User: The target is an Hpt domain-containing protein from Hyphomicrobiales.

Target sequence: MVAHLEIFEPPQCEQGKSPSSERPIDLVHLARQTSGDKETETEVLCLFARQARQCVNQICGTNHLTETKDLLAVVRTLRGSANSVGAFSVSRAAQYLETDPMDGQLHDALTDAVVDVENFIFGLAR

Starting binder: MGVEEVLDRLKAIVKKHRPQLKIPSIAGFIFMQFFIEYMKHGTLQAVVDYIEENEEKKKSYFKSPEFFEELLEDVKALAREAAAQ

In silico complex, binder last:
């Protein structure tokens, strides 16, 4: 159940400088959503990373959805979740995909945005 | 029951139980996971099965375990309604 928490070690808690929107997750926004509770922040990040990957798989993975209305439902839901956690690059990519949900380049852009979030959350150096 | 109605009904259930969460702002992530399970398997029973998996962790999101049971029962009732159609 918590295997991802084992491999997920947040950076040493050094937030002496203002967080910026340049990160895949706006940490100031996330802290407000979780009332600054670090355990909840970690849980929310892990939930979002898993959910975003599952959504990408439903949109363009091996067993992806084929009906446009179903794709749009998943994309809209992912956009809302991304906004809630502060993953604004994912939200923007999802927003573009809503206008042309079968576009392969937009699928790739969403996938790349989600990869950036996964890398950030799991602490992988580039 | 169509995907749009399922989305609306699951959203309403999670919204009903939002005040019962330790951190109400996670309601959206709870709803999102329910919807993902539904879209993956095509049934509301899959959502019920997901909720019952690892109940101890999921109960910990709620101010008390009775609130978790109330949410689970609401989803079960929805699953029964959908199966009757």
């Amino acid at each position: 159940m918590v295997a991802h928490l084992e491999i997920f070690e947040p950076p040493q808690c050094e937030q002496g400088k203002s967080p910026s929107s340049e990160r895949p997750i706006d940490l100031v926004h996330l802290a407000r959503q979780t009332s600054g509770d670090k355990e909840t922040e970690t849980e929310v990040l892990c939930l979002f990373a898993r959910q975003a990957r599952q959504c990408v798989n439903q949109i363009c993975g091996t067993n992806h959805l084929t009906e446009t209305k179903d794709l749009l439902a998943v994309v809209r839901t992912l956009r809302g979740s991304a906004n809630s956690v502060g993953a604004f690059s994912v939200s923007r990519a999802a927003q573009y995909l809503e206008t042309d949900p079968m576009d392969g380049q937009l699928h790739d852009a969403l996938t790349d945005a989600v990869v950036d979030v996964e890398n950030f959350i799991f602490g992988l150096a580039r | 029951m169509g995907v749009e109605e399922v989305l609306d009904r699951l959203k309403a259930i999670v919204k009903k139980h939002r005040p019962q969460l330790k951190i109400p702002s996670i309601a959206g992530f709870i709803f999102m996971q329910f919807f993902i399970e539904y879209m993956k398997h095509g049934t509301l029973q899959a959502v019920v099965d997901y909720i019952e998996e690892n109940e101890e962790k999921k109960k910990s999101y709620f101010k008390s375990p009775e609130f978790f049971e109330e949410l689970l029962e609401d989803v079960k009732a929805l699953a029964r309604e959908a199966a009757a159609q």

Expert: All structures and outcomes here are computed predictions, not measurements.

User: The first design changes binder Met32 to Ala and Tyr61 to Trp. Met32 rests against target Gln51, Cys55, Thr77 and Leu78, while Tyr61 hydrogen-bonds to target Glu43. True or false: predicted binding weakens.

Expert: False; it is predicted to be far tighter, making this the incumbent. Both new residues only graze the target, while binder Ile23 gains contact with target Thr34 and Asp37. Removing methionine's bulk may let the helix settle better, though neither substitution is tested alone.

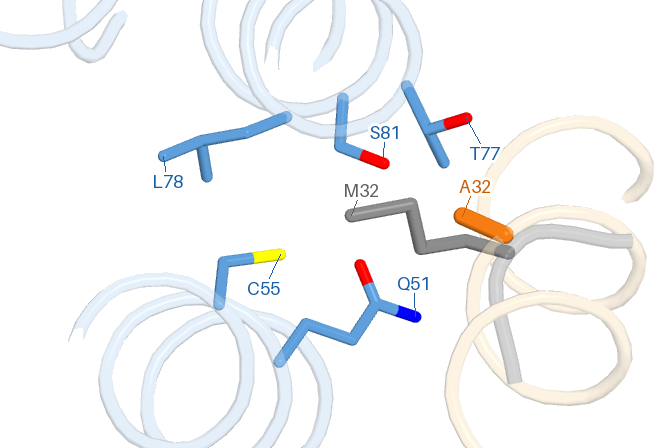
Met32 to Ala (old side chain gray, new orange) near target Gln51, Cys55 and Thr77 (blue). The close-ups each come from a single predicted structure, whose polar contacts are dashed; only those that persist from model to model count as bonds in the text.

User: How does Phe29 to Lys with Glu37 to Gln compare? Phe29 touches target Val44, Leu47 and Val85, among others; Glu37 pairs with target Arg50 and Gln54.

Expert: Predicted binding falls far short, with no reliable pose. Putting charge in a hydrophobic patch is a likely cause, perhaps compounded by losing a salt bridge.

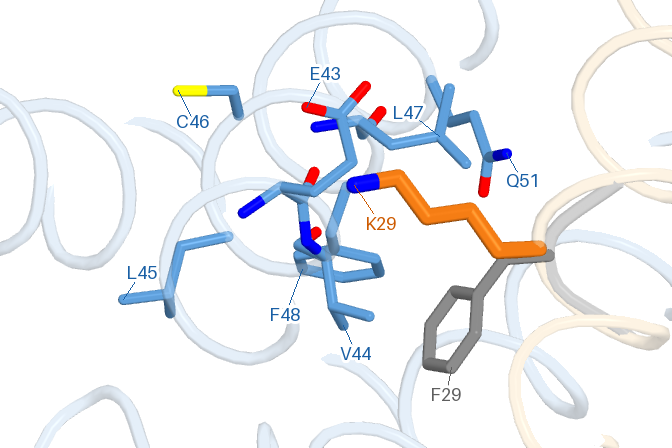
Phe29 to Lys, overlaid on the incumbent's pose, near target Val44, Leu47 and Phe48.

User: Ser25 hydrogen-bonds to the backbone of target Gln33, and Ala32 grazes target Gln51, Thr77 and Ser81. Do Ser25 to Leu and Ala32 to His undermine the incumbent?

Expert: Yes, modelled binding weakens. Leu25 meets target Gln33, Val44 and Ser84, and His32 hydrogen-bonds to target Gln51 and Ser81, but packing elsewhere is lost. Histidine may crowd the interface.

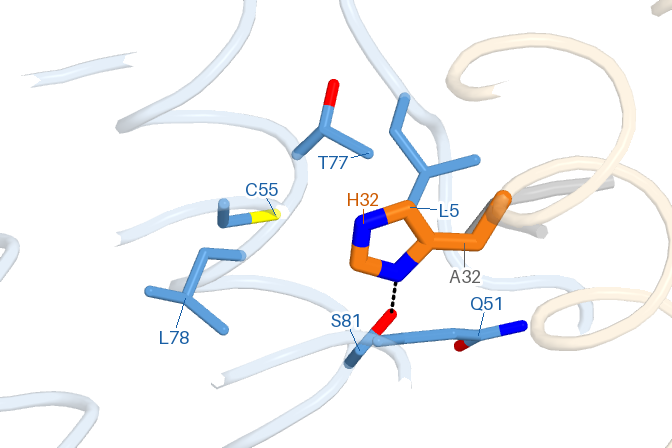
Ala32 to His near target Gln51, Thr77 and Ser81.

User: Val3 only brushes target Asp70. True or false: Val3 to Lys weakens predicted binding.

Expert: False; it improves, and this design becomes the incumbent. Lys3 forms a salt bridge with target Asp70, which apparently outweighs some lost packing elsewhere.

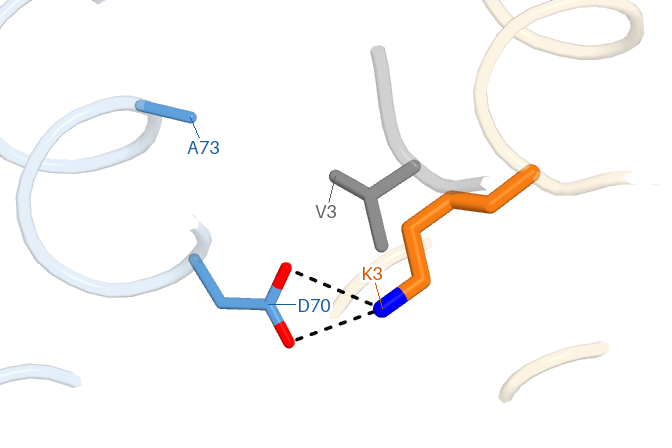
Val3 to Lys near target Asp70 and Ala73.

User: How does Ser25 to Glu with Phe29 to Lys fare? Ser25 bonds to target Gln33, and Phe29 covers target Val44 and Val85.

Expert: Far worse in the prediction, which finds no dependable placement. Both charges would lie near target Val44, whose nonpolar side chain probably cannot repay the cost of shedding their water.

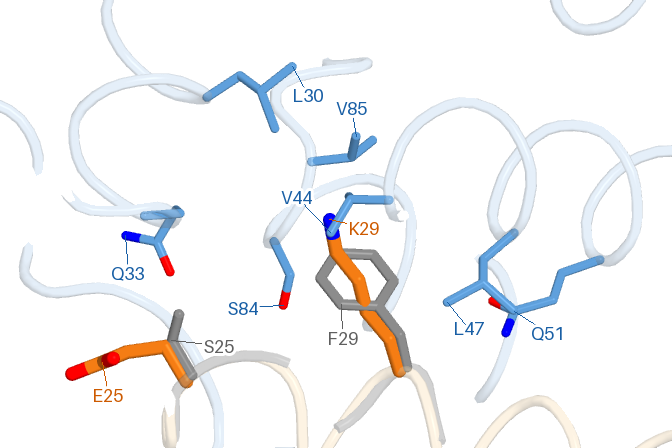
Ser25 to Glu and Phe29 to Lys, overlaid on the incumbent's pose, near target Gln33, Val44 and Val85.

User: Binder Tyr50, in the third helix, lies against target Arg50. Does Tyr50 to Lys undermine the incumbent?

Expert: Yes, expected binding drops sharply and the pose is uncertain. An aromatic ring can stack against arginine, whereas lysine probably repels it.

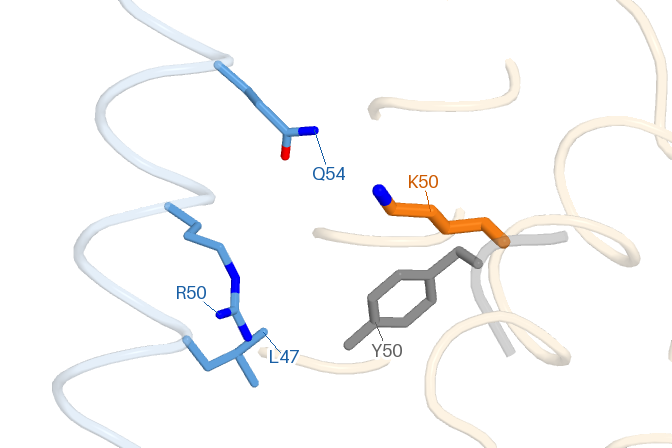
Binder Tyr50 to Lys near target Leu47, Arg50 and Gln54.

User: Neither Lys11 nor Phe31 steadily touches the target. True or false: Lys11 to Arg with Phe31 to Tyr loosens predicted binding.

Expert: True, greatly. Neither replacement makes steady contact, while binder Gln33 loses target Arg50 and binder Met39 loses target Val74. These contacts do not readily explain so large a drop.

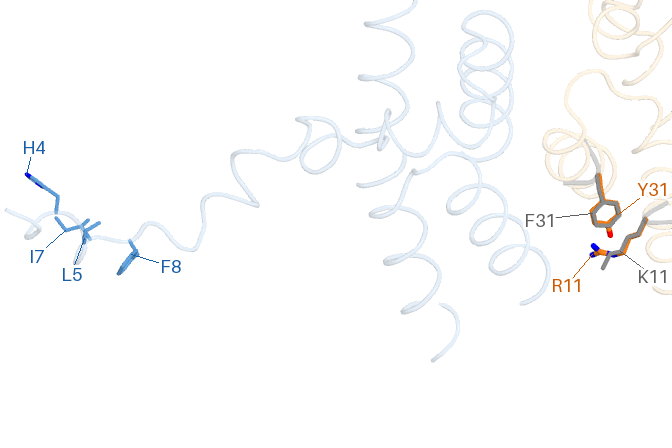
Lys11 to Arg and Phe31 to Tyr with target His4, Leu5, Ile7 and Phe8.

User: Phe29 sits on target Val44 and Val85, with Ala32 skimming target Thr77. How does Phe29 to Met with Ala32 to Leu compare?

Expert: Computed binding is much weaker, without a trustworthy pose. Flexible methionine may replace the ring poorly, or leucine may reintroduce unwelcome bulk.

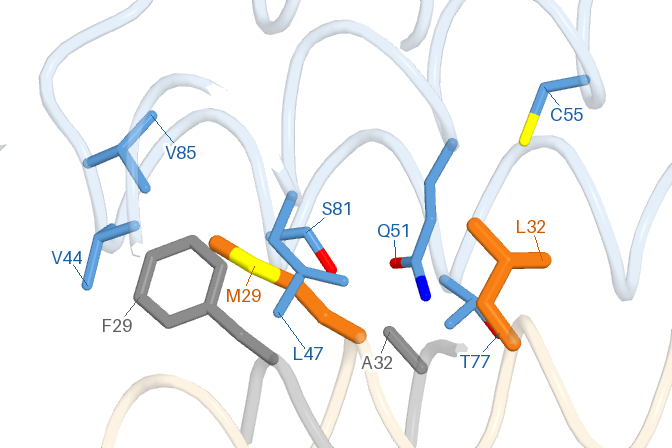
Phe29 to Met and Ala32 to Leu near target Val44, Gln51 and Thr77.

User: Asp8 and Ala27 have no lasting target contacts. Do Asp8 to Pro and Ala27 to Leu set the incumbent back?

Expert: Yes, predicted binding suffers badly. Neither engages the target, and binder Ile23 even regains target Asp37. Proline may instead disrupt the binder's first helix, since it cannot donate a backbone hydrogen bond.

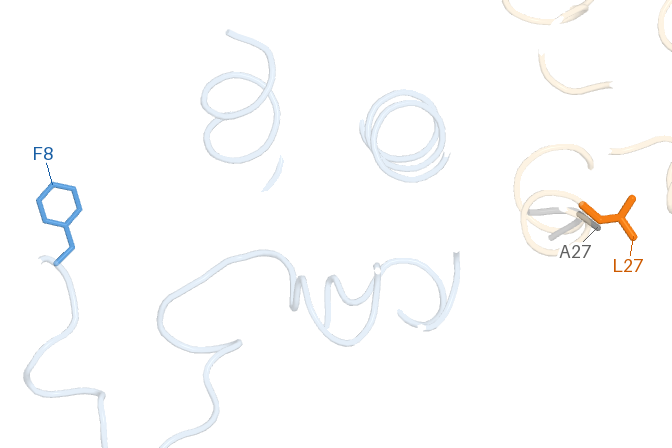
Ala27 to Leu with target Phe8.

User: Ser25 bonds to target Gln33; Phe35 nestles against target Ala73, Val74 and Thr77. True or false: Ser25 to Thr with Phe35 to Tyr weakens modelled binding.

Expert: True, by a wide margin, and no convincing pose emerges. Tyrosine's hydroxyl may suit that largely nonpolar patch poorly, though threonine could contribute.

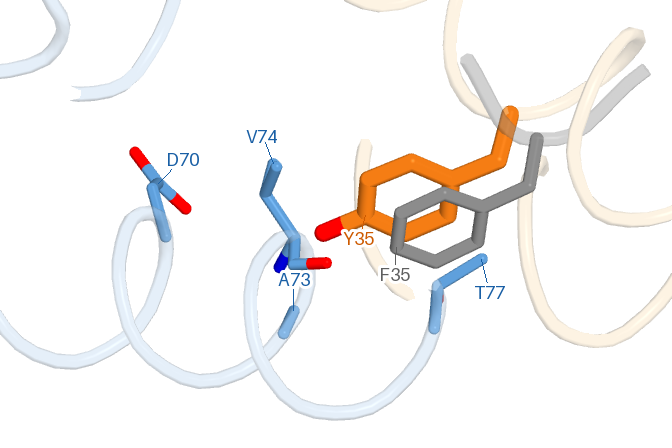
Phe35 to Tyr near target Ala73, Val74 and Thr77.

User: Binder Glu4 pairs with target Lys69, while binder Gln33 hydrogen-bonds to target Gln51 and Gln54. How does Glu4 to Ser with Gln33 to Tyr compare?

Expert: It falls far below the incumbent in predicted affinity, and its placement is unresolved. Serine gives up a salt bridge, and tyrosine probably cannot reproduce the amide's hydrogen bonds.

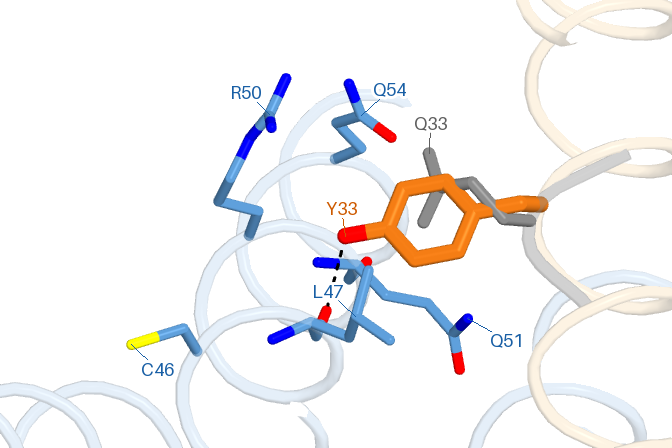
Binder Gln33 to Tyr near target Arg50, Gln51 and Gln54.

User: Ala27 lacks a steady partner, while Glu53, in a binder loop, forms a salt bridge with target Arg50. Do Ala27 to Ser and Glu53 to Lys undermine the incumbent?

Expert: Yes, expected binding is far weaker. Neither new residue holds a contact, and binder Glu37 loses target Arg50 and Gln54. Reversing the charge likely unsettles that polar network.

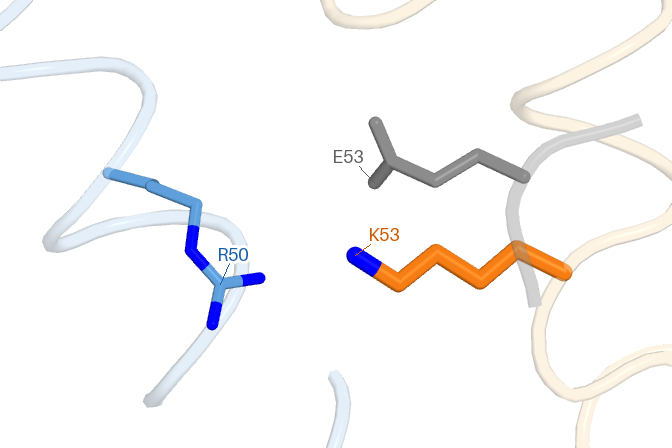
Glu53 to Lys near target Arg50.

User: Ala32 grazes target Ser81, and Glu53 pairs with target Arg50. True or false: Ala32 to Ser with Glu53 to Tyr lowers predicted affinity.

Expert: True, steeply. Ser32 hydrogen-bonds to target Ser81, but Tyr53 finds no steady partner. The lost salt bridge may outweigh the gain, although packing also shifts elsewhere.

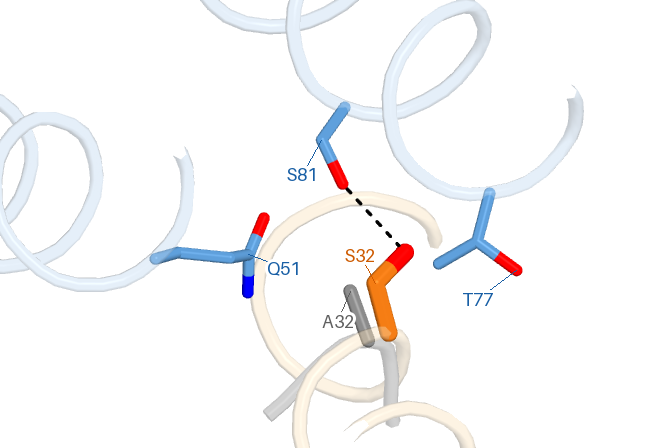
Ala32 to Ser near target Gln51, Thr77 and Ser81.

User: Binder Gln33 and Glu37 together engage target Arg50, Gln51 and Gln54. How does Gln33 to Lys with Glu37 to Gln fare?

Expert: Modelled binding is much poorer, with no settled pose. Adding a positive charge while removing a negative one probably works against target Arg50.

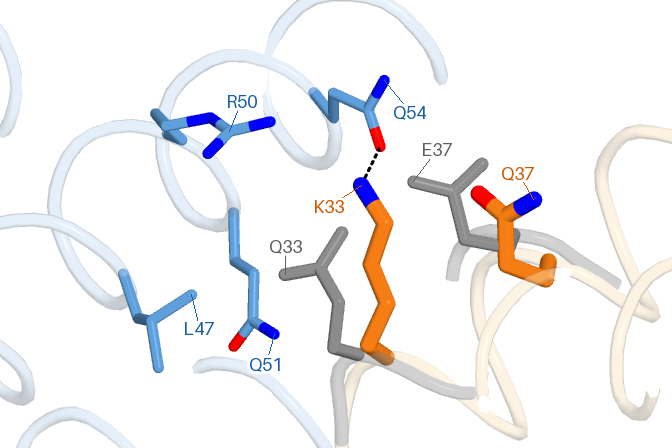
Binder Gln33 to Lys and Glu37 to Gln near target Arg50, Gln51 and Gln54.

User: Ser25 bonds to the backbone of target Gln33; Phe31 has no steady contact. Do Ser25 to Ile and Phe31 to Tyr undermine the incumbent?

Expert: No, predicted binding improves, and both carry forward. Ile25 fits against target Gln33, Val44 and Ser84, and binder Phe29 gains target Phe48, although binder Gln33 and Glu37 lose target Arg50. Tyr31 still lacks a partner, so isoleucine's hydrophobic packing is a plausible explanation, but its effect is not isolated.

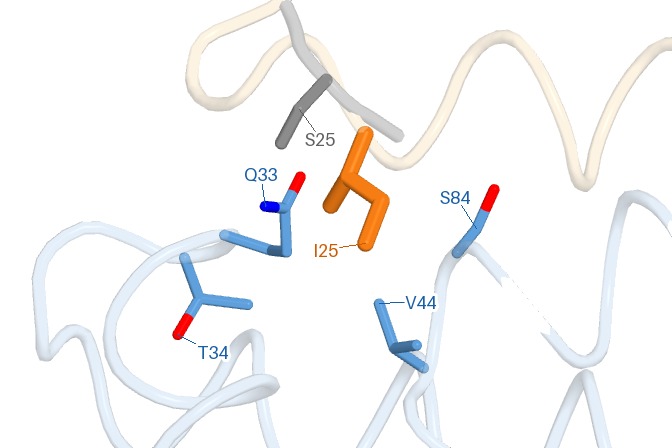
Ser25 to Ile near target Gln33, Val44 and Ser84.

User: Phe35 contacts target Ala73, Val74 and Thr77. True or false: Phe35 to Trp weakens computed binding.

Expert: True, severely. Trp35 reaches target Leu65 but leaves Thr77, and binder Ile36 loses target Cys55 and Gln58. The larger ring seems to displace its neighbor.

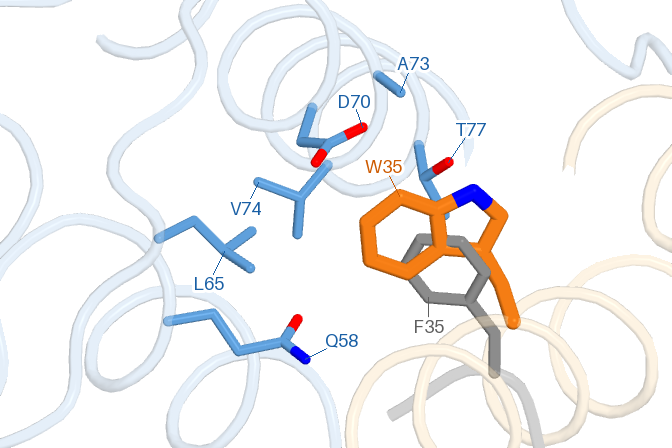
Phe35 to Trp near target Leu65, Val74 and Thr77.

User: Ile25 rests on target Gln33, Val44 and Ser84. How does Ile25 to Glu compare?

Expert: Predicted affinity falls far short, and the pose is unreliable. Glutamate probably sacrifices hydrophobic packing while partly burying a charge.

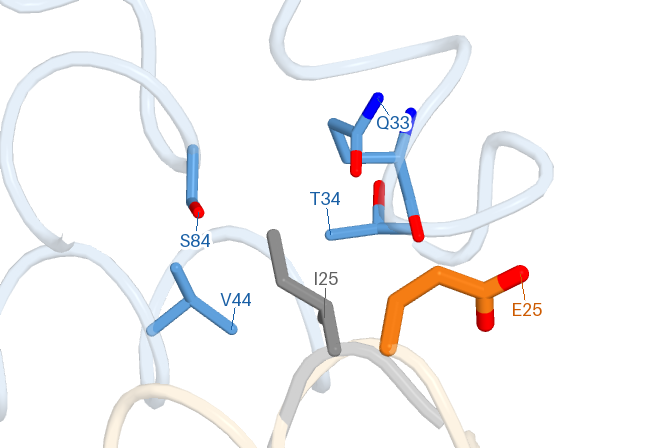
Ile25 to Glu near target Gln33, Val44 and Ser84.

User: Which design is best overall?

Expert: The one combining Val3 to Lys, Ser25 to Ile, Phe31 to Tyr, Met32 to Ala and Tyr61 to Trp. It is predicted to bind far better than the start, with a confidently modelled interface.

Final sequence: MGKEEVLDRLKAIVKKHRPQLKIPIIAGFIYAQFFIEYMKHGTLQAVVDYIEENEEKKKSWFKSPEFFEELLEDVKALAREAAAQ

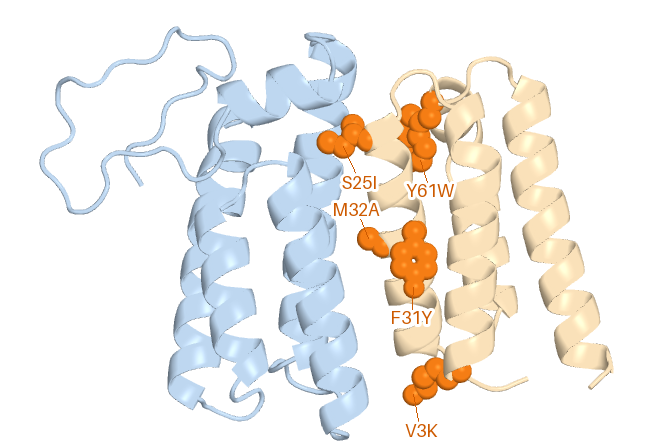
The final complex, with the target pale blue, the binder pale orange and substituted side chains as orange spheres.

User: What does this target want from a binder?

Expert: The predictions favor a hydrophobic face on the binder's second helix: Ile25 and Phe29 around target Val44, Phe35 on target Ala73, Val74 and Thr77, and Ile36 against target Cys55. They favor keeping binder Gln33 for hydrogen bonds to target Gln51 and Gln54. Small Ala32 and aromatic Trp61 are supported as a pair.

Around that face, they favor complementary charges: binder Lys3 by target Asp70, Lys57 by target Glu43, and Glu53, along with aromatic Tyr50, near target Arg50.

They disfavor glutamate at binder position 25, tryptophan at 35 and lysine at 50. Paired substitutions also caution, less conclusively, against replacing Phe29, adding bulk at 32, bringing other positive charges near target Arg50 or putting proline in the first helix.